A minibinder against a Streptomyces peptidase inhibitor

The target is a Streptomyces protein of peptidase inhibitor family I36, possibly just one domain of it. Its site is a patch of strands flanked by charged loops and a helical N-terminal region. The binder has 94 residues in four helices.

Target sequence: MARRSALRAGVLSLAAISMALSAPASGQARESTDGGVGVQAIYEDDQCTMTTACMAIFYNSRGNDGVFDSPCFITNKNLYSHNGHTIQHGTTTFDVLYQFSHGRIWDDTGWSGANGHKCGGPATGSGYSLKNDAAGAVNADSRHHRIYYNTGYQGTSQTIEGSENLVPALKNDNASSRRL

Starting binder: SSDDEIEEIERLFDRELRAKLREVEDLPDDEAQDEIEEFVLRFLERQADRITPDEARRIVNKQLILVLEEVDDDEFKQVLFRAMQSAAEKFAAQ

The two are predicted to dock like this:
């Protein structure tokens, strides 16, 4: 009989920040996010807990009507890397990979308003990696979020207070973000 | 479905999945895998009039990440991964 630990009831660890060190791989190591055989990847479009409102990060820039209408990723957490993070225990590793998705409704006001924002109707961009592919954001969190050029909260940044296109230096060149 | 409805389904799934995991924790891995897969698929089917296949996948993946971070048995992590991913794929294929 395999040894099993009891699942700890009601305790959720929130230390799932990806600190992945890229070990030099010589043809072993985990596969990329391409979904190949033997890859243990879990795709997420959501790093948002129900404790506070979230920022939505959009694949496309705001349209002429002033509204974002594209796939998005939502978060109220620090994202050390927009690629994702890993879950590692002993020799077992699972990749959590961040992607945009479409068709999701979320409330960007933090109020009890009836009008949620939608992660776009068009499917273009859905399933694409969050890293280096965002063009805008809407922050409904009462705390500001900052989006960065490099992983690890490094490089050129933009603080997102409301509804904003990313500046040219960050459009499609954004690799981390954090809750301030 | 609305964000409030999805949130309630997520809370229900968290509670019921954890109870199921405690129920099967002493079974051989192949039996536990079948039990967890069947449970997740049945849970999603009970929600089928309220969620889309994409919402179901999101609900399952979010919970899978949470439980994978809490389990400390490598072999059982593999059981969870295979069972829950298979259930979500089967639900989406219906």

All structures and effects on binding here come from computation, not measurement. At the start, binder helices 3 and 4 lie across the target's Ile42, Ile87 and Phe94, and the region after helix 1 reaches its Arg4. Each mutant is compared with the reference, the best design up to that point.

Carrying D4L, the binder is predicted to bind better than the starting design, and becomes the reference. Neither aspartate nor leucine touches the target consistently from this helix 1 position, so contacts do not explain the gain. Leucine's greater helix propensity may contribute.

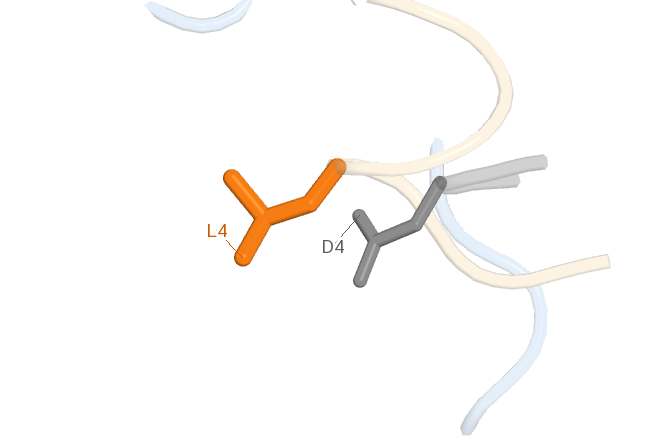
D4L, with no target residue close enough to draw; in the close-ups, old side chains are gray, new ones orange and target residues blue. In every panel, a dashed line is a polar contact in that particular model; some don't hold up in repeat predictions, and the text doesn't count them.

In terms of predicted binding, R58H makes the binder inferior to the reference. Arg58, in helix 3, forms a salt bridge with the target's Asp45 while lying against its like-charged Arg104. Histidine hydrogen-bonds to both as the binder shifts, but a shorter, mostly neutral side chain is probably a poor substitute for the ion pair.

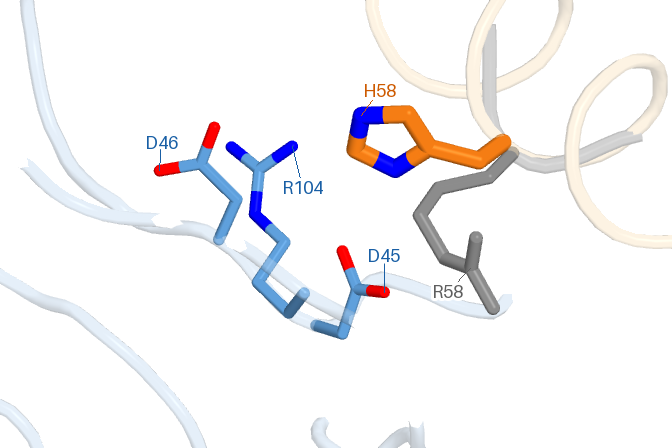
R58H with the target's Asp45, Asp46 and Arg104, the old binder superimposed on the new pose.

It seems that D3F is of little consequence for modelled binding, and it is not kept. Asp3, in helix 1, touches the target's Met50 and Ser112, near the like charge of Asp107. With the binder repositioned, phenylalanine meets target residues Ile105, Trp106, Asp107 and Trp111, but this greasier contact brings no clear benefit.

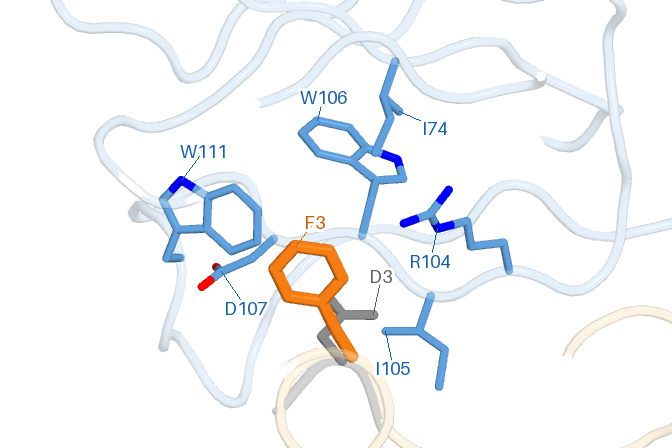
D3F with the target's Ile105, Trp106, Asp107 and Trp111, the old binder superimposed on the new pose.

With Q78M, predicted binding is essentially unchanged, and glutamine stays. Gln78, in helix 4, hydrogen-bonds to the target's Gln40, whereas methionine rests against Gln40 and Phe94 in an adjusted pose. The polar and nonpolar contacts may be worth about the same.

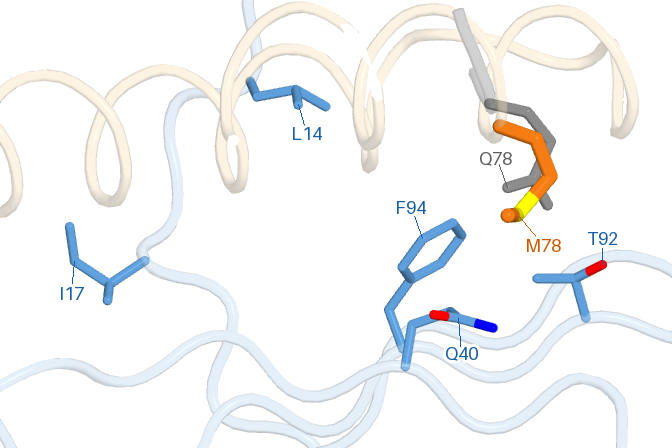
Q78M with the target's Gln40, Thr92 and Phe94.

E25Y is expected to make the binder far inferior to the reference. Glu25, at the end of helix 1, makes a backbone hydrogen bond with the target's Arg4. Tyrosine merely leans on that arginine, and the binder moves. Losing the bond, along with an acid near a positive residue, may account for the drop.

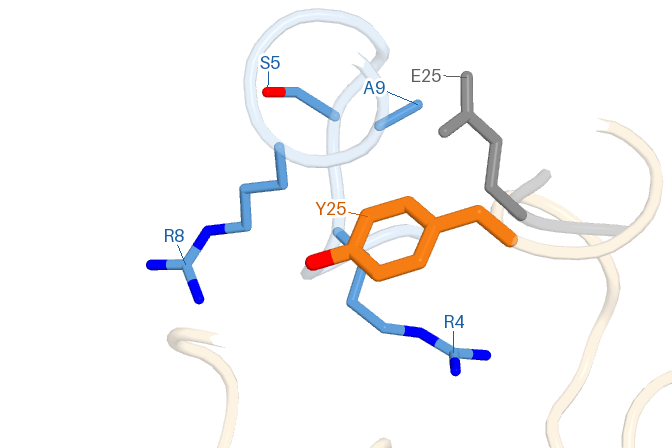
E25Y with the target's Arg4, Ser5 and Arg8, the old binder superimposed on the new pose.

D74P appears favorable to computed binding, and joins D4L in the reference. Asp74, at the start of helix 4, touches the target's His89 and hydrogen-bonds to Thr92. Proline keeps only the His89 contact, and in the altered pose binder Asp3 no longer sits near the target's Asp107. Proline often suits a helix's first turn, so local stiffening may outweigh the lost bond.

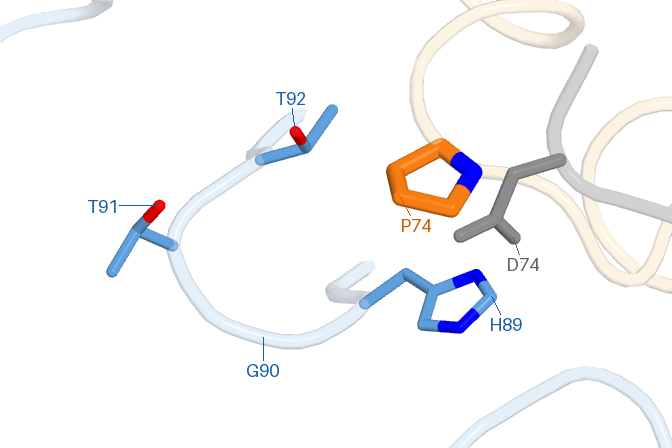
D74P with the target's His89, Gly90, Thr91 and Thr92.

Carrying L68E, the binder is severely impaired in predicted binding. Leu68, in helix 3, nestles against the target's Ile87 and Phe94, whereas the glutamate mutant cannot be placed on the target with any confidence. Burying a carboxylate on this hydrophobic patch is probably too costly.

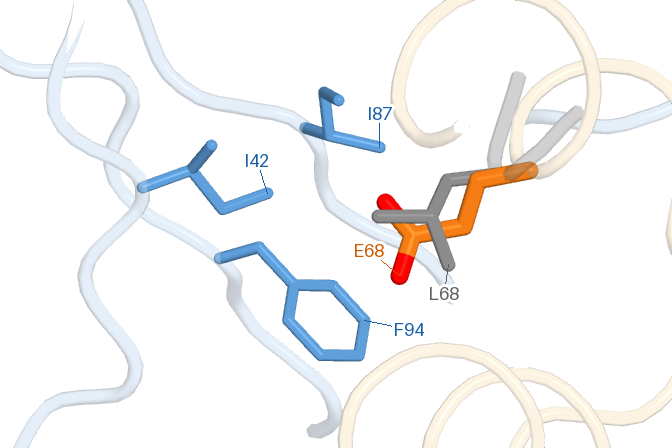
L68E with the target's Ile42, Ile87 and Phe94, the mutant superimposed on the earlier pose.

For modelled binding, N61D leaves the binder far below the reference. Asn61, in helix 3, lies against the target's Ile42 and hydrogen-bonds to the backbone of Tyr43. With aspartate, no reliable binding arrangement emerges. The shape is similar, but the side chain loses its hydrogen-bond donor and gains a charge near the target's Glu44, and either could matter.

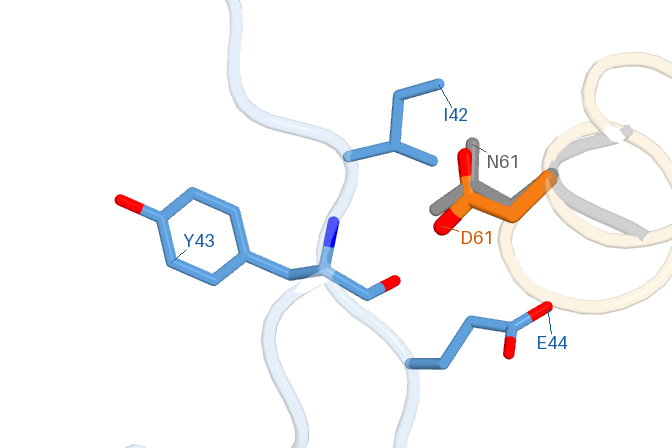
N61D with the target's Ile42, Tyr43 and Glu44, the mutant superimposed on the earlier pose.

R58H, now placed in the D4L/D74P reference, is unfavorable to predicted binding. Histidine touches the target's Asp46 and hydrogen-bonds to Arg104, but the Asp45 salt bridge is gone. The binder also moves, and its Glu25, Leu27 and Asp29 lose their bonds to the target's Arg4. That salt bridge is a loss common to both histidine mutants, which suggests it matters.

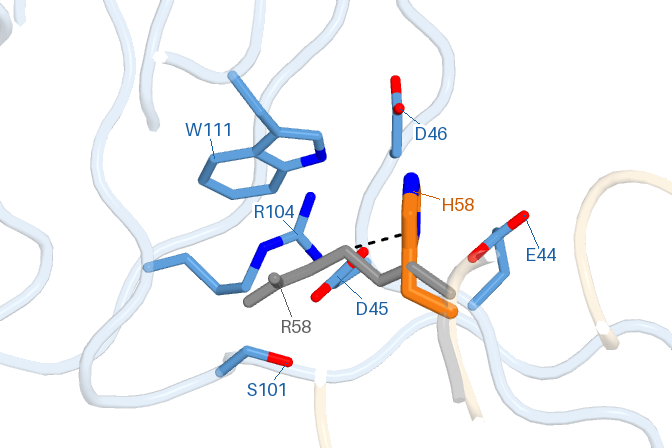
R58H with the target's Asp45, Asp46 and Arg104.

With D72A, the binder is expected to bind much more weakly than the reference. Asp72, in the loop between helices 3 and 4, touches the target's Ser5. Alanine instead makes a backbone hydrogen bond to His89, and binder Asp3 picks up the target's Trp111. These contacts hardly explain so large a loss, though the carboxylate may help organize the loop.

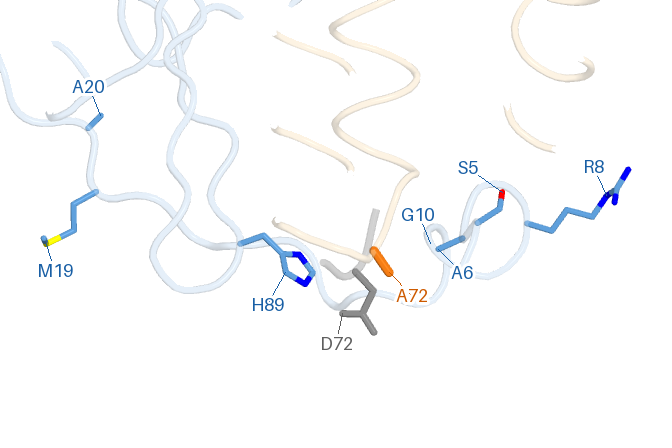
D72A with the target's Ser5, Arg8 and His89.

In predicted binding, V24Y puts the binder on par with the reference, and is not retained. Val24, in helix 1, only grazes the target's Arg4, and tyrosine finds no lasting partner. Binder Asp3 returns to the vicinity of the target's Asp107, at no evident cost.

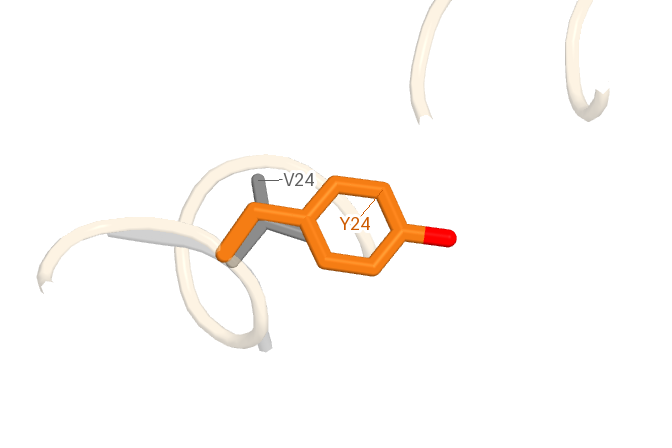
V24Y, with no target residue close enough to draw.

It seems that D72G is detrimental to computed binding. Like alanine, glycine trades the contact with the target's Ser5 for a backbone hydrogen bond to His89, here with some movement of the binder. Both substitutes do worse, glycine less severely, which points to a role for the aspartate side chain itself.

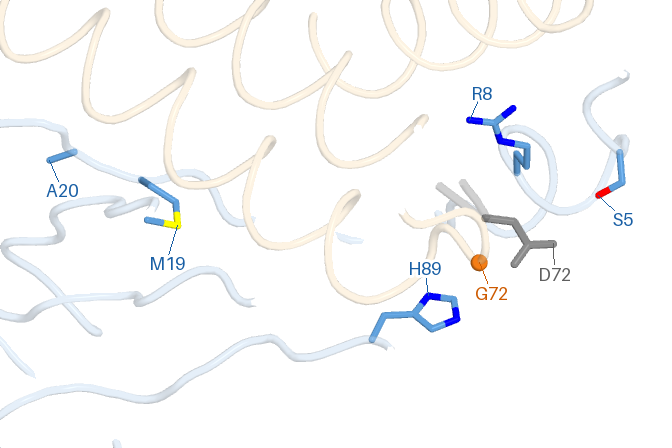
D72G with the target's Ser5, Arg8 and His89.

Carrying D26F, the binder is predicted to bind less well than the reference. In the loop after helix 1, both aspartate and phenylalanine just brush the target's Arg4, although the binder settles differently. Contacts say little here, but an exposed ring may suit this basic neighborhood less than an acid does.

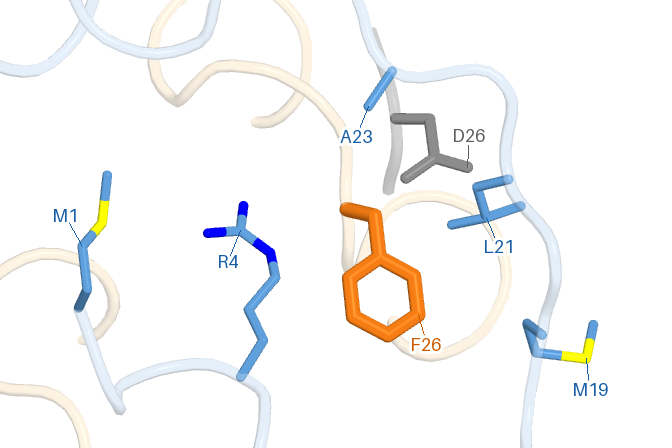
D26F with the target's Met1, Arg4 and Met19.

As modelled, S2E makes the binder inferior to the reference. Neither residue makes a persistent target contact from the binder's N-terminus, so the cause is unclear. Repulsion from the target's Asp107 is one possibility.

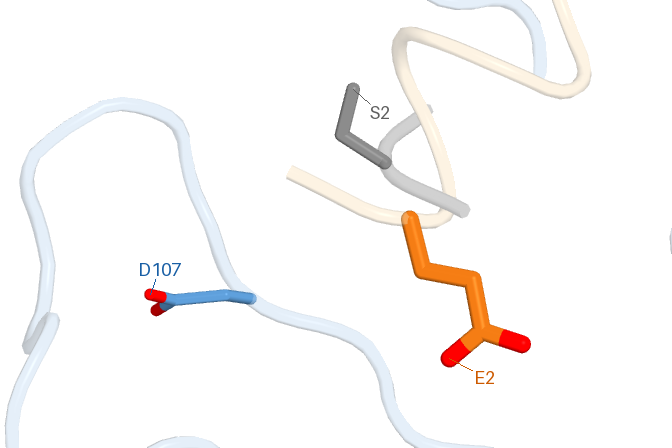
S2E with the target's Asp107.

E69Y is predicted to be favorable to binding, and the reference becomes D4L/E69Y/D74P. Glu69, in helix 3, lies against the target's Ile17, Leu21 and Ile87. Tyrosine keeps Ile87 and adds both ring contact and a hydrogen bond with His85. An uncharged ring with a polar tip plausibly fits this edge of the hydrophobic patch better. The gain comes even though binder Glu25 and Phe76 let go of the target's Arg4.

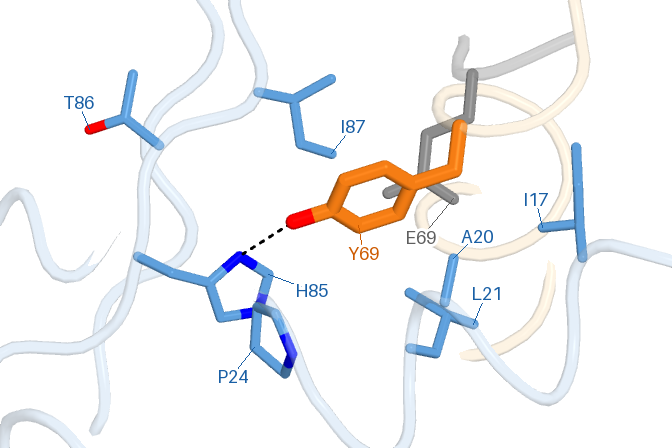
E69Y with the target's Ile17, Leu21, His85 and Ile87.

With N61R, expected binding falls far below the reference. Arginine preserves the contact with the target's Ile42 and the bond to the Tyr43 backbone, and adds a Glu44 contact and a salt bridge to Asp45. The binder shifts, its Phe76 regaining the target's Arg4 and its Gln78 losing Thr92. The extra contacts do not explain the drop, but taken with N61D it suggests that this spot needs a compact, neutral side chain.

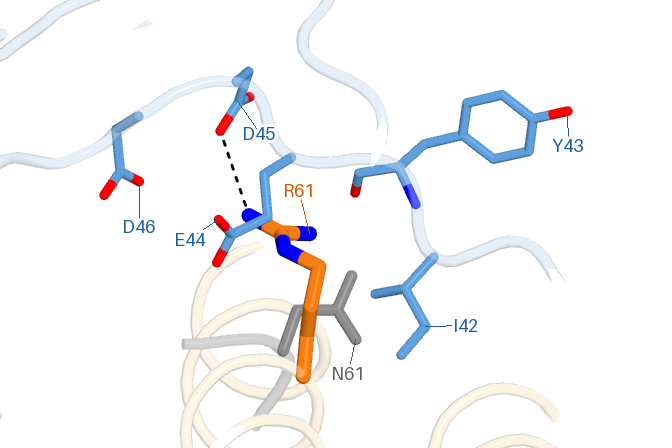
N61R with the target's Ile42, Tyr43, Glu44 and Asp45.

D3F, placed in the D4L/E69Y/D74P reference, leaves predicted binding about level, and is not kept. Asp3 touches the target's Met50, and phenylalanine extends this to Cys48. The ring has now found different partners in two backgrounds without benefit, so the position appears tolerant.

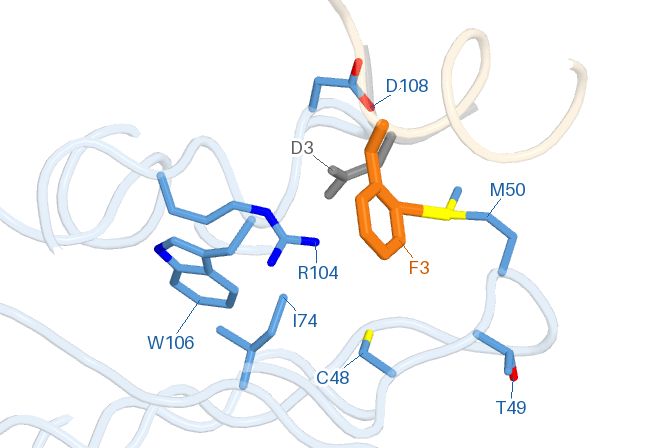
D3F with the target's Cys48, Thr49 and Met50.

The best design overall is D4L/E69Y/D74P, predicted to bind far better than the start, with a confidently modelled interface. In this complex, binder Leu4 touches the target's Met50, Arg58 pairs with both Asp45 and Asp46, and Asp72 forms a salt bridge with Arg8.

Final binder: SSDLEIEEIERLFDRELRAKLREVEDLPDDEAQDEIEEFVLRFLERQADRITPDEARRIVNKQLILVLYEVDDPEFKQVLFRAMQSAAEKFAAQ

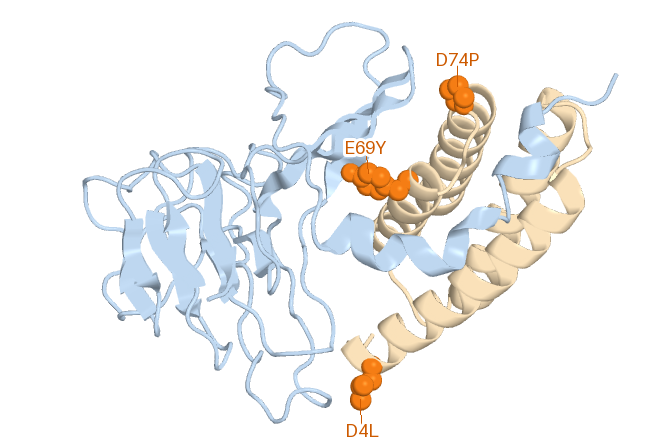
The whole final complex, target pale blue and binder pale orange, with side chains that differ from the start as orange spheres.

The predictions favor a hydrophobic face over the target's Ile42, Ile87 and Phe94, supplied by binder Leu68 together with the untested Leu64, Ile65 and Phe81. Around it they prefer asparagine at binder position 61 for the target's Tyr43 backbone, arginine at 58 for the acidic Asp45 loop, tyrosine at 69 for His85, proline at 74 beside His89, and aspartate at 72 near Ser5 and Arg8. Leucine is favored at binder position 4, while 3, 24 and 78 tolerate the changes tried.

The predictions disfavor an acid at binder position 68 or 2, either charge at 61, histidine at 58, trimming Asp72, and aromatic rings in place of the acids at 25 and 26. Extra contacts alone do not ensure better predicted binding.